Target, a bacterial cyclic nucleotide-binding protein: MNPAELFRQETGALHLAPGDSLFREGDKGDKMYVLLEGEMEILLGDFVLETVGQGALIGEMALIDKSPRTASAVAKTSCRLAEIDRRRFHFLVQQTPHFATHVMKTLADRLRQMNAVAAAR

Starting design, a 93-residue minibinder: GSKLARYAKKKFKPYVLIAVIAAILQKGKISEEKFEKIIDAFAEGNEEEAIEILKEVLSGEDKELLELINKALKADPKDIDKLAKELEEVANQ

Predicted structure:
Amino acid sequence: MNPAELFRQETGALHLAPGDSLFREGDKGDKMYVLLEGEMEILLGDFVLETVGQGALIGEMALIDKSPRTASAVAKTSCRLAEIDRRRFHFLVQQTPHFATHVMKTLADRLRQMNAVAAAR
Amino acid sequence: GSKLARYAKKKFKPYVLIAVIAAILQKGKISEEKFEKIIDAFAEGNEEEAIEILKEVLSGEDKELLELINKALKADPKDIDKLAKELEEVANQ
């Protein structure tokens, strides 16, 4: 299932214009996000680590880690995002099996991506 | 190079733990009260307490998820591709 369909009835989507920051490296935050439309860049300093599109999880570390954001997330295009705090995460995973599956598959892909980054040079 | 590698390696354990939490919640094995305790323990930096609660929930009933937690605690960069495959297999069940 497309994650955007899970949030179709959601009226509180966050909107970003190109160049807007969702959050910056060093910010405190307690929410994760699902990218519903558009493209976001994830940056470490000025270096673009990755570009992510529809369905991406952004800021998921905040679910289990109180440390400041370890990277910046900046809109490359106009974006719509669902905001998910810890309570909403609990509700979505229990009530929508497709969401839990999406989280697991996305994070498995992220593990592979980070392993490739770790092996570079 | 080493900055990027260090950044990437810091993501391995948390990504597995978040995926396992999603799997446990999907199976209905954690009450809202226990979920809040796990998340609060992580938020306070008390990772050992959070993991013990997760293992308690899984004791004897879900060896696959328990093994994923144990592998996450030992997440060796050499084994990350195998760990990702195991997570994907759980997601497909």

The site was largely helical. One target helix presented hydrophobic Met104, Leu107, Leu111 and Met114 amid charged residues, beside a patch formed by Glu60, Met61, Leu63 and Ile64. Strand residues Leu44, Phe47 and Leu49 lay at one end, and Arg86, Phe89 and His90 at the other. All structures and outcomes here were computational predictions, not measurements. Below, every change is to the binder, and three-letter residues belong to the target unless marked otherwise.

The starting design served as the current lead for the first variant, which changed proline 77 to isoleucine and asparagine 92 to aspartate in helix 5. The proline had grazed Asn115, and the asparagine had hydrogen-bonded to Lys105. The pair was predicted to destabilize the complex. The aspartate formed a salt bridge with Lys105, but contacts lost along binder helix 1 may have outweighed it.

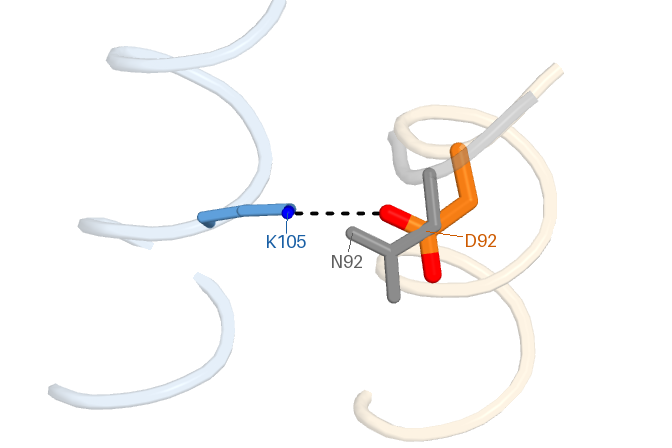
Asparagine 92 to aspartate beside Lys105, with the old side chain gray, the new one orange and the target blue. Throughout, dashed lines are the polar contacts of just the one model drawn; the discussion ignores those that don't recur across predictions.

Lysine 11 to arginine altered a helix 1 residue touching Thr70 and Met114, while aspartate 81 to asparagine altered a hydrogen-bond partner of Asn115. Together they were predicted to stabilize the complex, and this variant became the current lead. Those contacts persisted, the arginine also reached Met61, and binder Pro14 met Ile64. The added packing may have helped, though neither change was tested alone.

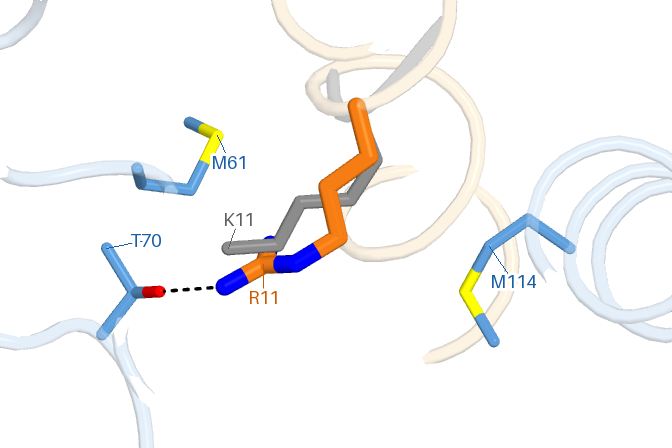
Lysine 11 to arginine near target Met61, Thr70 and Met114.

Next came tyrosine 7 to phenylalanine and glutamine 26 to aspartate, at opposite ends of helix 1. The tyrosine had lain against Leu44, Leu49, Thr70, Ala71 and Met114; the glutamine had hydrogen-bonded to Thr101 and the Pro97 backbone. Predicted stability was about the same, so the lead was kept. The ring's Met114 contact and the glutamine's bonds disappeared, suggesting that they were dispensable.

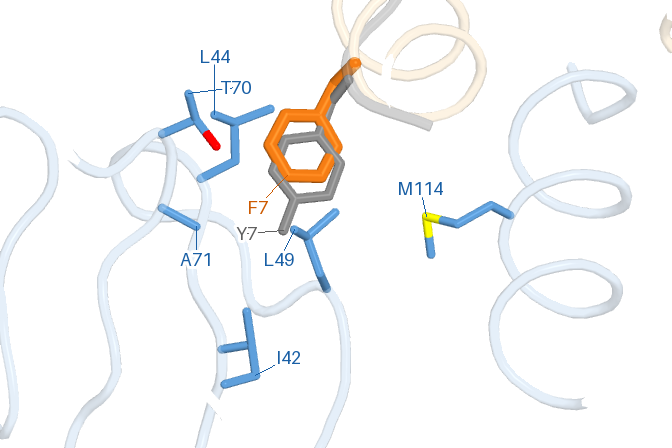
Tyrosine 7 to phenylalanine among target Leu44, Leu49, Thr70 and Met114.

One variant combined leucine 17 to methionine, isoleucine 18 to arginine, isoleucine 39 to arginine and leucine 87 to alanine. The first three residues had covered the Leu63 and Ile64 patch, while the fourth had skimmed Met104. Severe destabilization was predicted, and the binder could not be placed reliably. Forcing charges against a hydrophobic patch was a plausible cause.

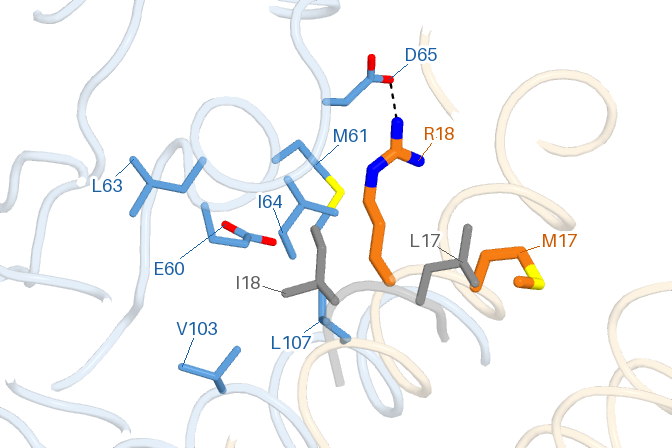
Isoleucine 18 to arginine and leucine 17 to methionine near target Leu63, Ile64 and Leu107.

In helix 2, glutamate 32 to lysine and isoleucine 39 to leucine replaced residues resting on His90 and on Leu63 and Arg86, respectively. Modelled stability hardly moved. Both new side chains kept that packing, which perhaps made the lysine's closeness to positively charged Arg87 tolerable.

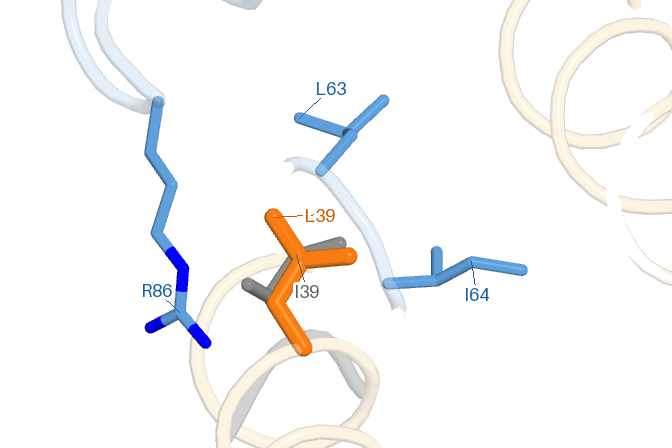
Isoleucine 39 to leucine beside target Leu63, Ile64 and Arg86.

Alanine 5 to glutamate, arginine 11 to glutamine, asparagine 81 to aspartate and leucine 87 to isoleucine altered neighbors of Ala118, Thr70, Asn115 and Met104, respectively. The set was predicted neither to stabilize nor to destabilize the complex. The glutamine lost Met61 and Thr70, but the isoleucine sat closer to Met104 and Ala108, possibly compensating.

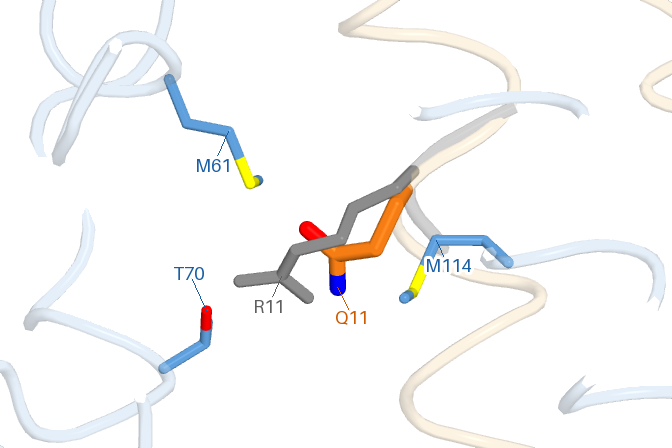
Arginine 11 to glutamine near target Met61, Thr70 and Met114.

Another variant changed isoleucine 18 to valine, alanine 19 to aspartate, leucine 25 to tyrosine and glutamate 32 to valine. The original residues had touched, among others, Leu63, Met104, Phe89 and His90, respectively. The changes were predicted to destabilize the complex greatly, leaving no dependable binding geometry. A carboxylate facing Met104 could have contributed, as could resizing the hydrophobic side chains.

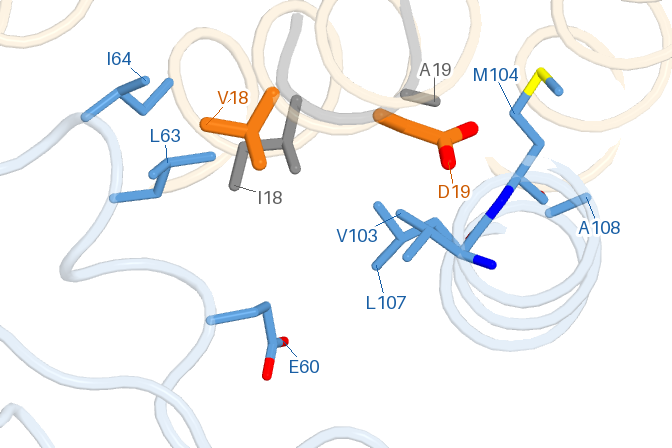
Isoleucine 18 to valine and alanine 19 to aspartate, overlaid on the earlier pose near target Ile64, Met104 and Leu107.

Alanine 5 to lysine and proline 14 to serine accompanied proline 77 to leucine and alanine 91 to histidine. The helix 1 pair had touched Ala118, Met61 and Ile64; the helix 5 pair, Asn115, Met104 and Lys105. The prediction was a large destabilization. The histidine hydrogen-bonded to Thr101, but the lysine found no lasting partner and binder Leu4 left Phe47 and Leu49, suggesting that helix 1 had shifted.

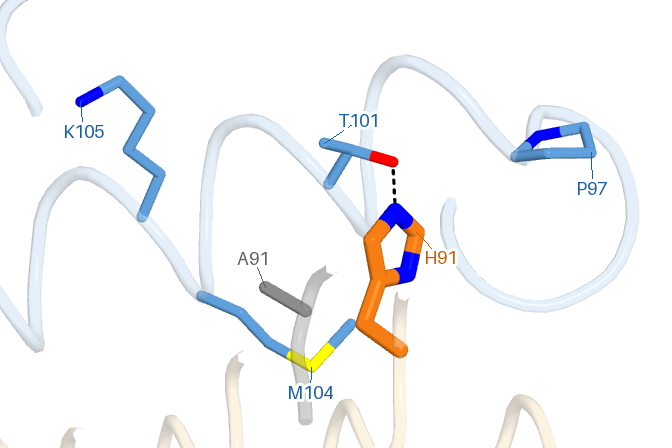
Alanine 91 to histidine beside target Thr101, Met104 and Lys105.

Lysine 10 to glycine and arginine 11 to alanine, both beside Met61, were combined with phenylalanine 42 to tyrosine and isoleucine 80 to glutamate, at contacts with Ile64 and Leu111, respectively. This variant was predicted to destabilize the complex strongly. Position 11 lost Met61 and Thr70, and position 80 lost Leu111. Reduced packing and the flexibility of glycine in a helix may both have mattered.

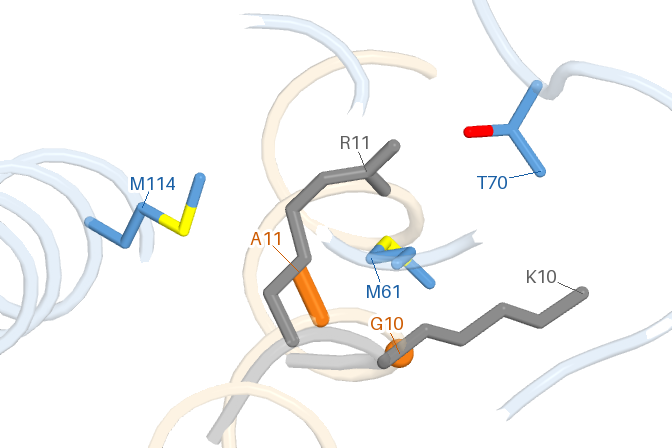
Arginine 11 to alanine and lysine 10 to glycine near target Met61, Thr70 and Met114.

Tyrosine 15 to aspartate was paired with isoleucine 80 to methionine. The tyrosine had hydrogen-bonded to Glu60 and Arg110 while nestling against Met61, Leu107 and Leu111; the isoleucine had touched Leu111 and Asn115. The modelled complex was greatly destabilized. The aspartate made a salt bridge with Arg110 but sat near like-charged Glu60, and the methionine missed Leu111. The salt bridge apparently could not offset the repulsion and lost packing.

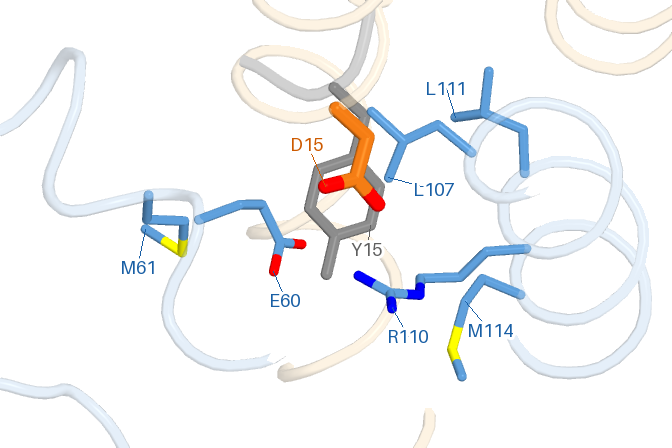
Tyrosine 15 to aspartate among target Glu60, Leu107, Arg110 and Leu111.

Tyrosine 15 to arginine altered the same network, this time with phenylalanine 42 to tyrosine at the Ile64 contact. A large destabilization was again predicted. Position 42 still met Ile64, but the arginine only brushed Leu111. Both results suggested that this partly hydrophobic pocket suited a neutral, hydrogen-bonding ring better than either charge.

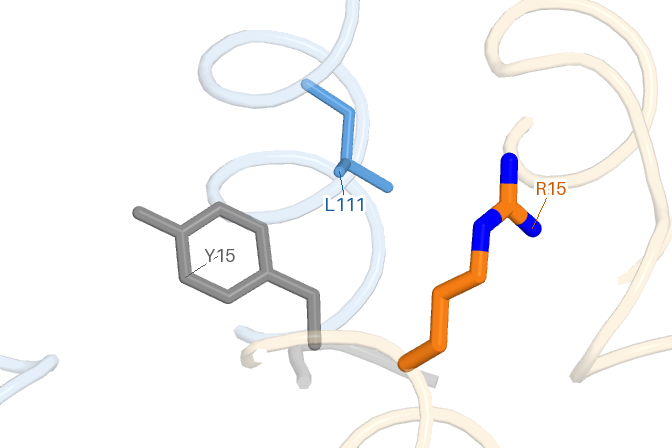
Tyrosine 15 to arginine near target Leu111, with the old binder overlaid on the new pose.

Tyrosine 7 to phenylalanine, beside Leu44 and Leu49, returned with phenylalanine 12 to methionine, replacing a ring that lay on Leu111, Met114 and Asn115. These changes were predicted to destabilize the complex. The methionine kept those partners, and position 7 lost Met114 just as it had in an earlier, neutral variant, so the contacts offered no clear explanation.

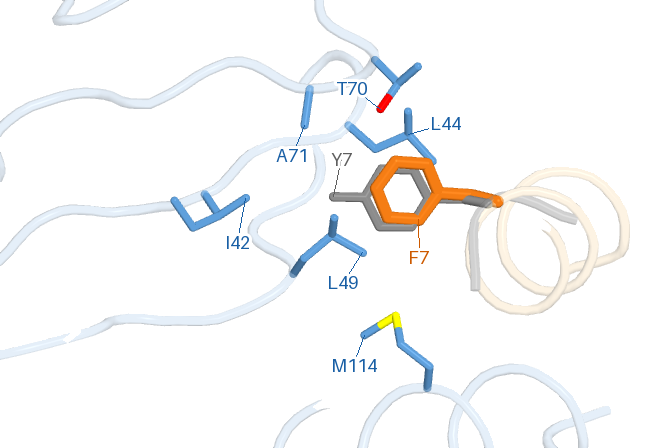
Tyrosine 7 to phenylalanine near target Leu44, Leu49, Ala71 and Met114.

Leucine 4 to isoleucine and isoleucine 80 to glutamine replaced one residue touching Phe47, Leu49 and Val117 and another touching Leu111 and Asn115. Destabilization was predicted. The new isoleucine lost Leu49 and the glutamine made only glancing contacts, consistent with poorer hydrophobic coverage at both positions.

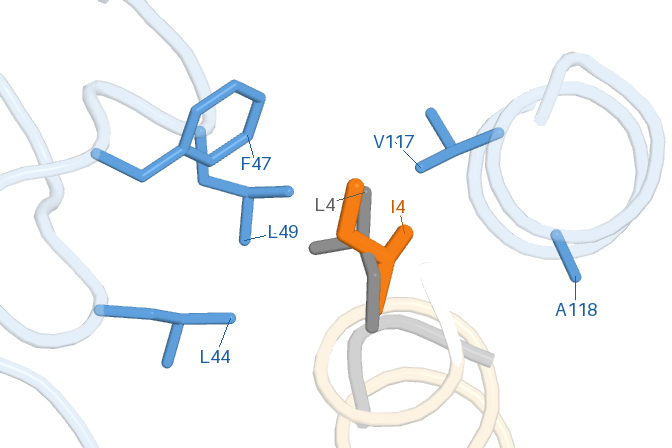
Leucine 4 to isoleucine among target Phe47, Leu49 and Val117.

Leucine 4 to tryptophan, at that same strand patch, came with asparagine 92 to serine, at the hydrogen bond to Lys105. The combination was predicted to destabilize the complex. The tryptophan lost Phe47, binder Tyr7 lost part of its packing, and the serine no longer held Lys105. The indole may have been too bulky, or the serine too short.

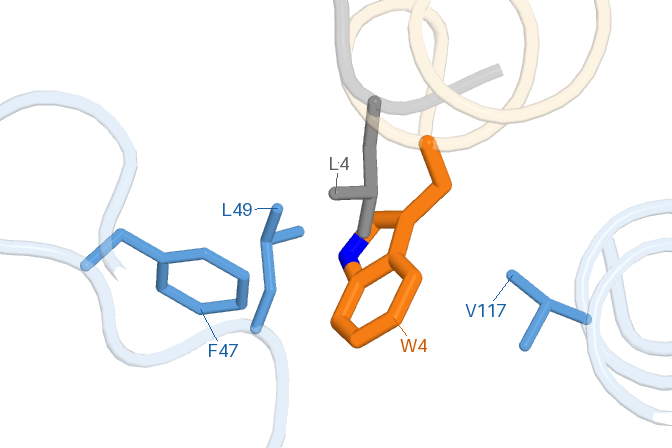
Leucine 4 to tryptophan beside target Phe47, Leu49 and Val117.

A further variant carried phenylalanine 12 to tryptophan, leucine 17 to valine, phenylalanine 42 to leucine and valine 90 to leucine. Position 12 had rested on Leu111, Met114 and Asn115, positions 17 and 42 on Ile64, and position 90 lightly on Met104. The complex was predicted to be much less stable. The tryptophan only skimmed the target while the others kept their contacts, hinting that the larger ring fitted poorly.

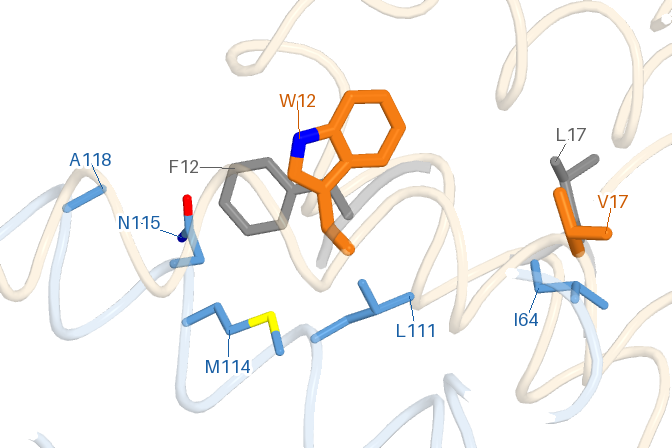
Phenylalanine 12 to tryptophan and leucine 17 to valine near target Ile64, Leu111 and Met114.

Isoleucine 39 to asparagine, at the Leu63 and Arg86 contact, was joined by leucine 87 to isoleucine, at a loose contact with Met104 and Ala108. Predicted stability was essentially unchanged. The asparagine gave up Leu63, a loss that closer packing by the new isoleucine may have balanced.

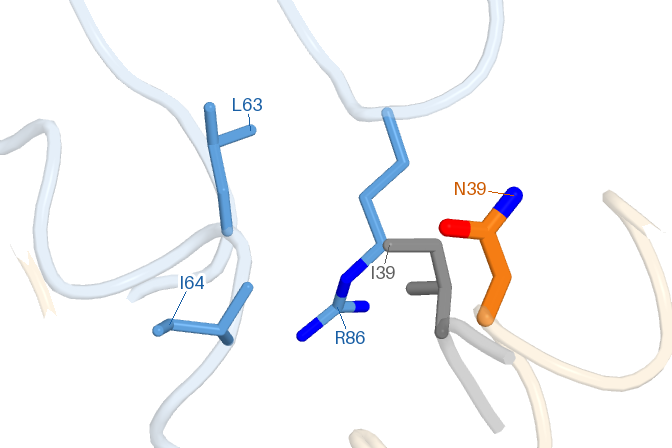
Isoleucine 39 to asparagine beside target Leu63, Ile64 and Arg86.

Arginine 11 to leucine and isoleucine 80 to glutamine replaced partners of Thr70 and Leu111, respectively. They were predicted to destabilize the complex sharply. The Thr70 hydrogen bond and that Leu111 contact vanished, and both new side chains sat loosely, probably leaving two helices less well anchored.

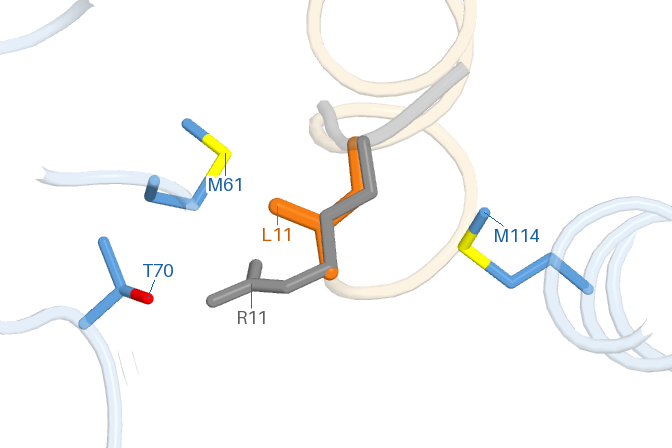
Arginine 11 to leucine near target Met61, Thr70 and Met114.

Lysine 3 to arginine, alanine 19 to glycine, phenylalanine 35 to tyrosine and glutamate 88 to lysine were made together. The lysine had touched Leu44, the alanine Met104, and the phenylalanine Arg86, Phe89 and His90; the glutamate had paired with Arg112 but lain near like-charged Asp109. This variant was predicted to stabilize the complex and became the current lead. Salt bridges joined the arginine to Glu25 and the new lysine to Asp109, the tyrosine hydrogen-bonded to the Arg86 backbone, and binder Leu87 settled onto Met104 and Leu107. Better charge matching and packing probably contributed, although no change was isolated.

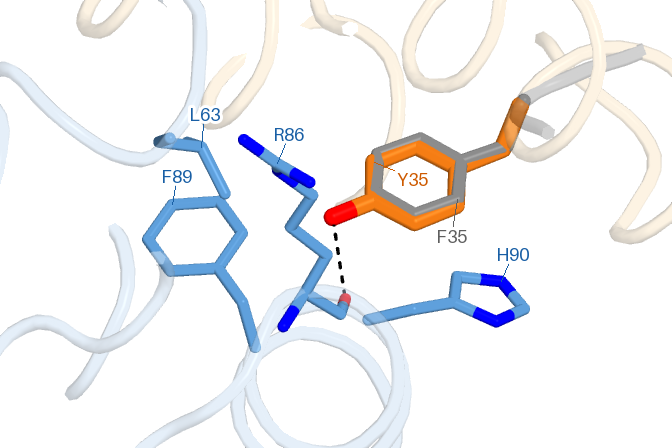
Phenylalanine 35 to tyrosine among target Arg86, Phe89 and His90.

On this lead, proline 77 to leucine and asparagine 92 to aspartate revisited the faint Asn115 contact and the Lys105 hydrogen bond. The pair was predicted to destabilize the complex. A salt bridge to Lys105 formed again, but binder Ala8 lost Val117 and Ala118. As in the first variant, either change might have loosened helix 1.

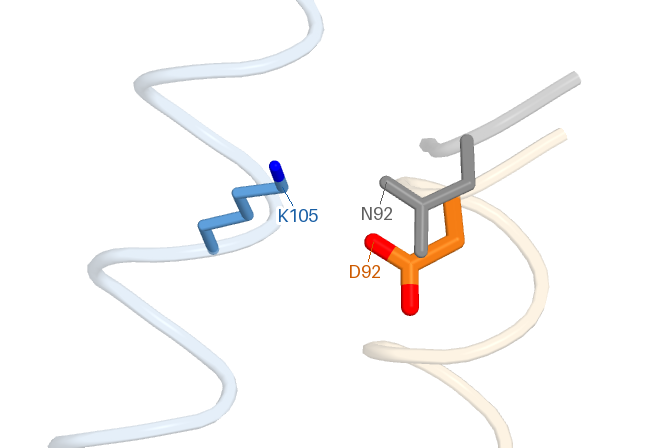
Asparagine 92 to aspartate beside target Lys105.

The best design overall carried binder Arg3, Arg11, Gly19, Tyr35, Asn81 and Lys88: GSRLARYAKKRFKPYVLIGVIAAILQKGKISEEKYEKIIDAFAEGNEEEAIEILKEVLSGEDKELLELINKALKADPKDINKLAKELKEVANQ

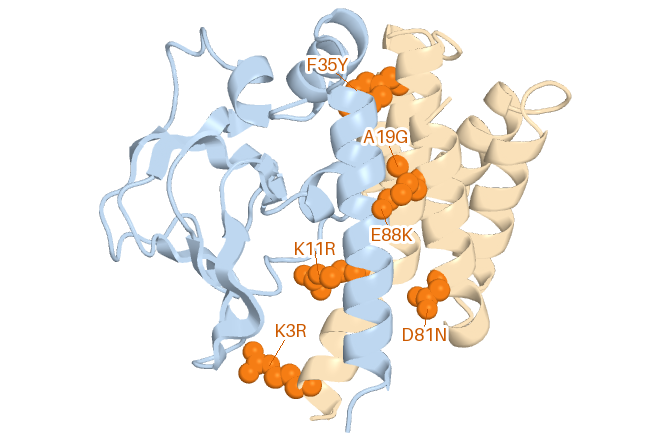
The final complex, with the target pale blue, the binder pale orange and side chains that differ from the start as orange spheres.

The predictions favored an interface carried by binder helix 1: leucine at 4 for the target's strands, an aromatic ring at 7, a long polar side chain such as arginine at 11, phenylalanine at 12, tyrosine at 15 bridging target Glu60 and Arg110, and hydrophobic residues at 18 and 25. Support came from a ring at 35 in helix 2 and isoleucine at 80 in helix 5, against target Leu111. Positive charges at 3 and 88 complemented target Glu25 and Asp109, while positions 26, 32 and 39 tolerated some variation.

The predictions disfavored variants with charges at binder positions 15, 18 or 19, tryptophan at 4 or 12, nonpolar residues at 11, or replacements for binder Pro77 or Ile80. Because changes always came in groups, these preferences remained inferences. Across the variants, a new salt bridge tended not to make up for lost hydrophobic packing.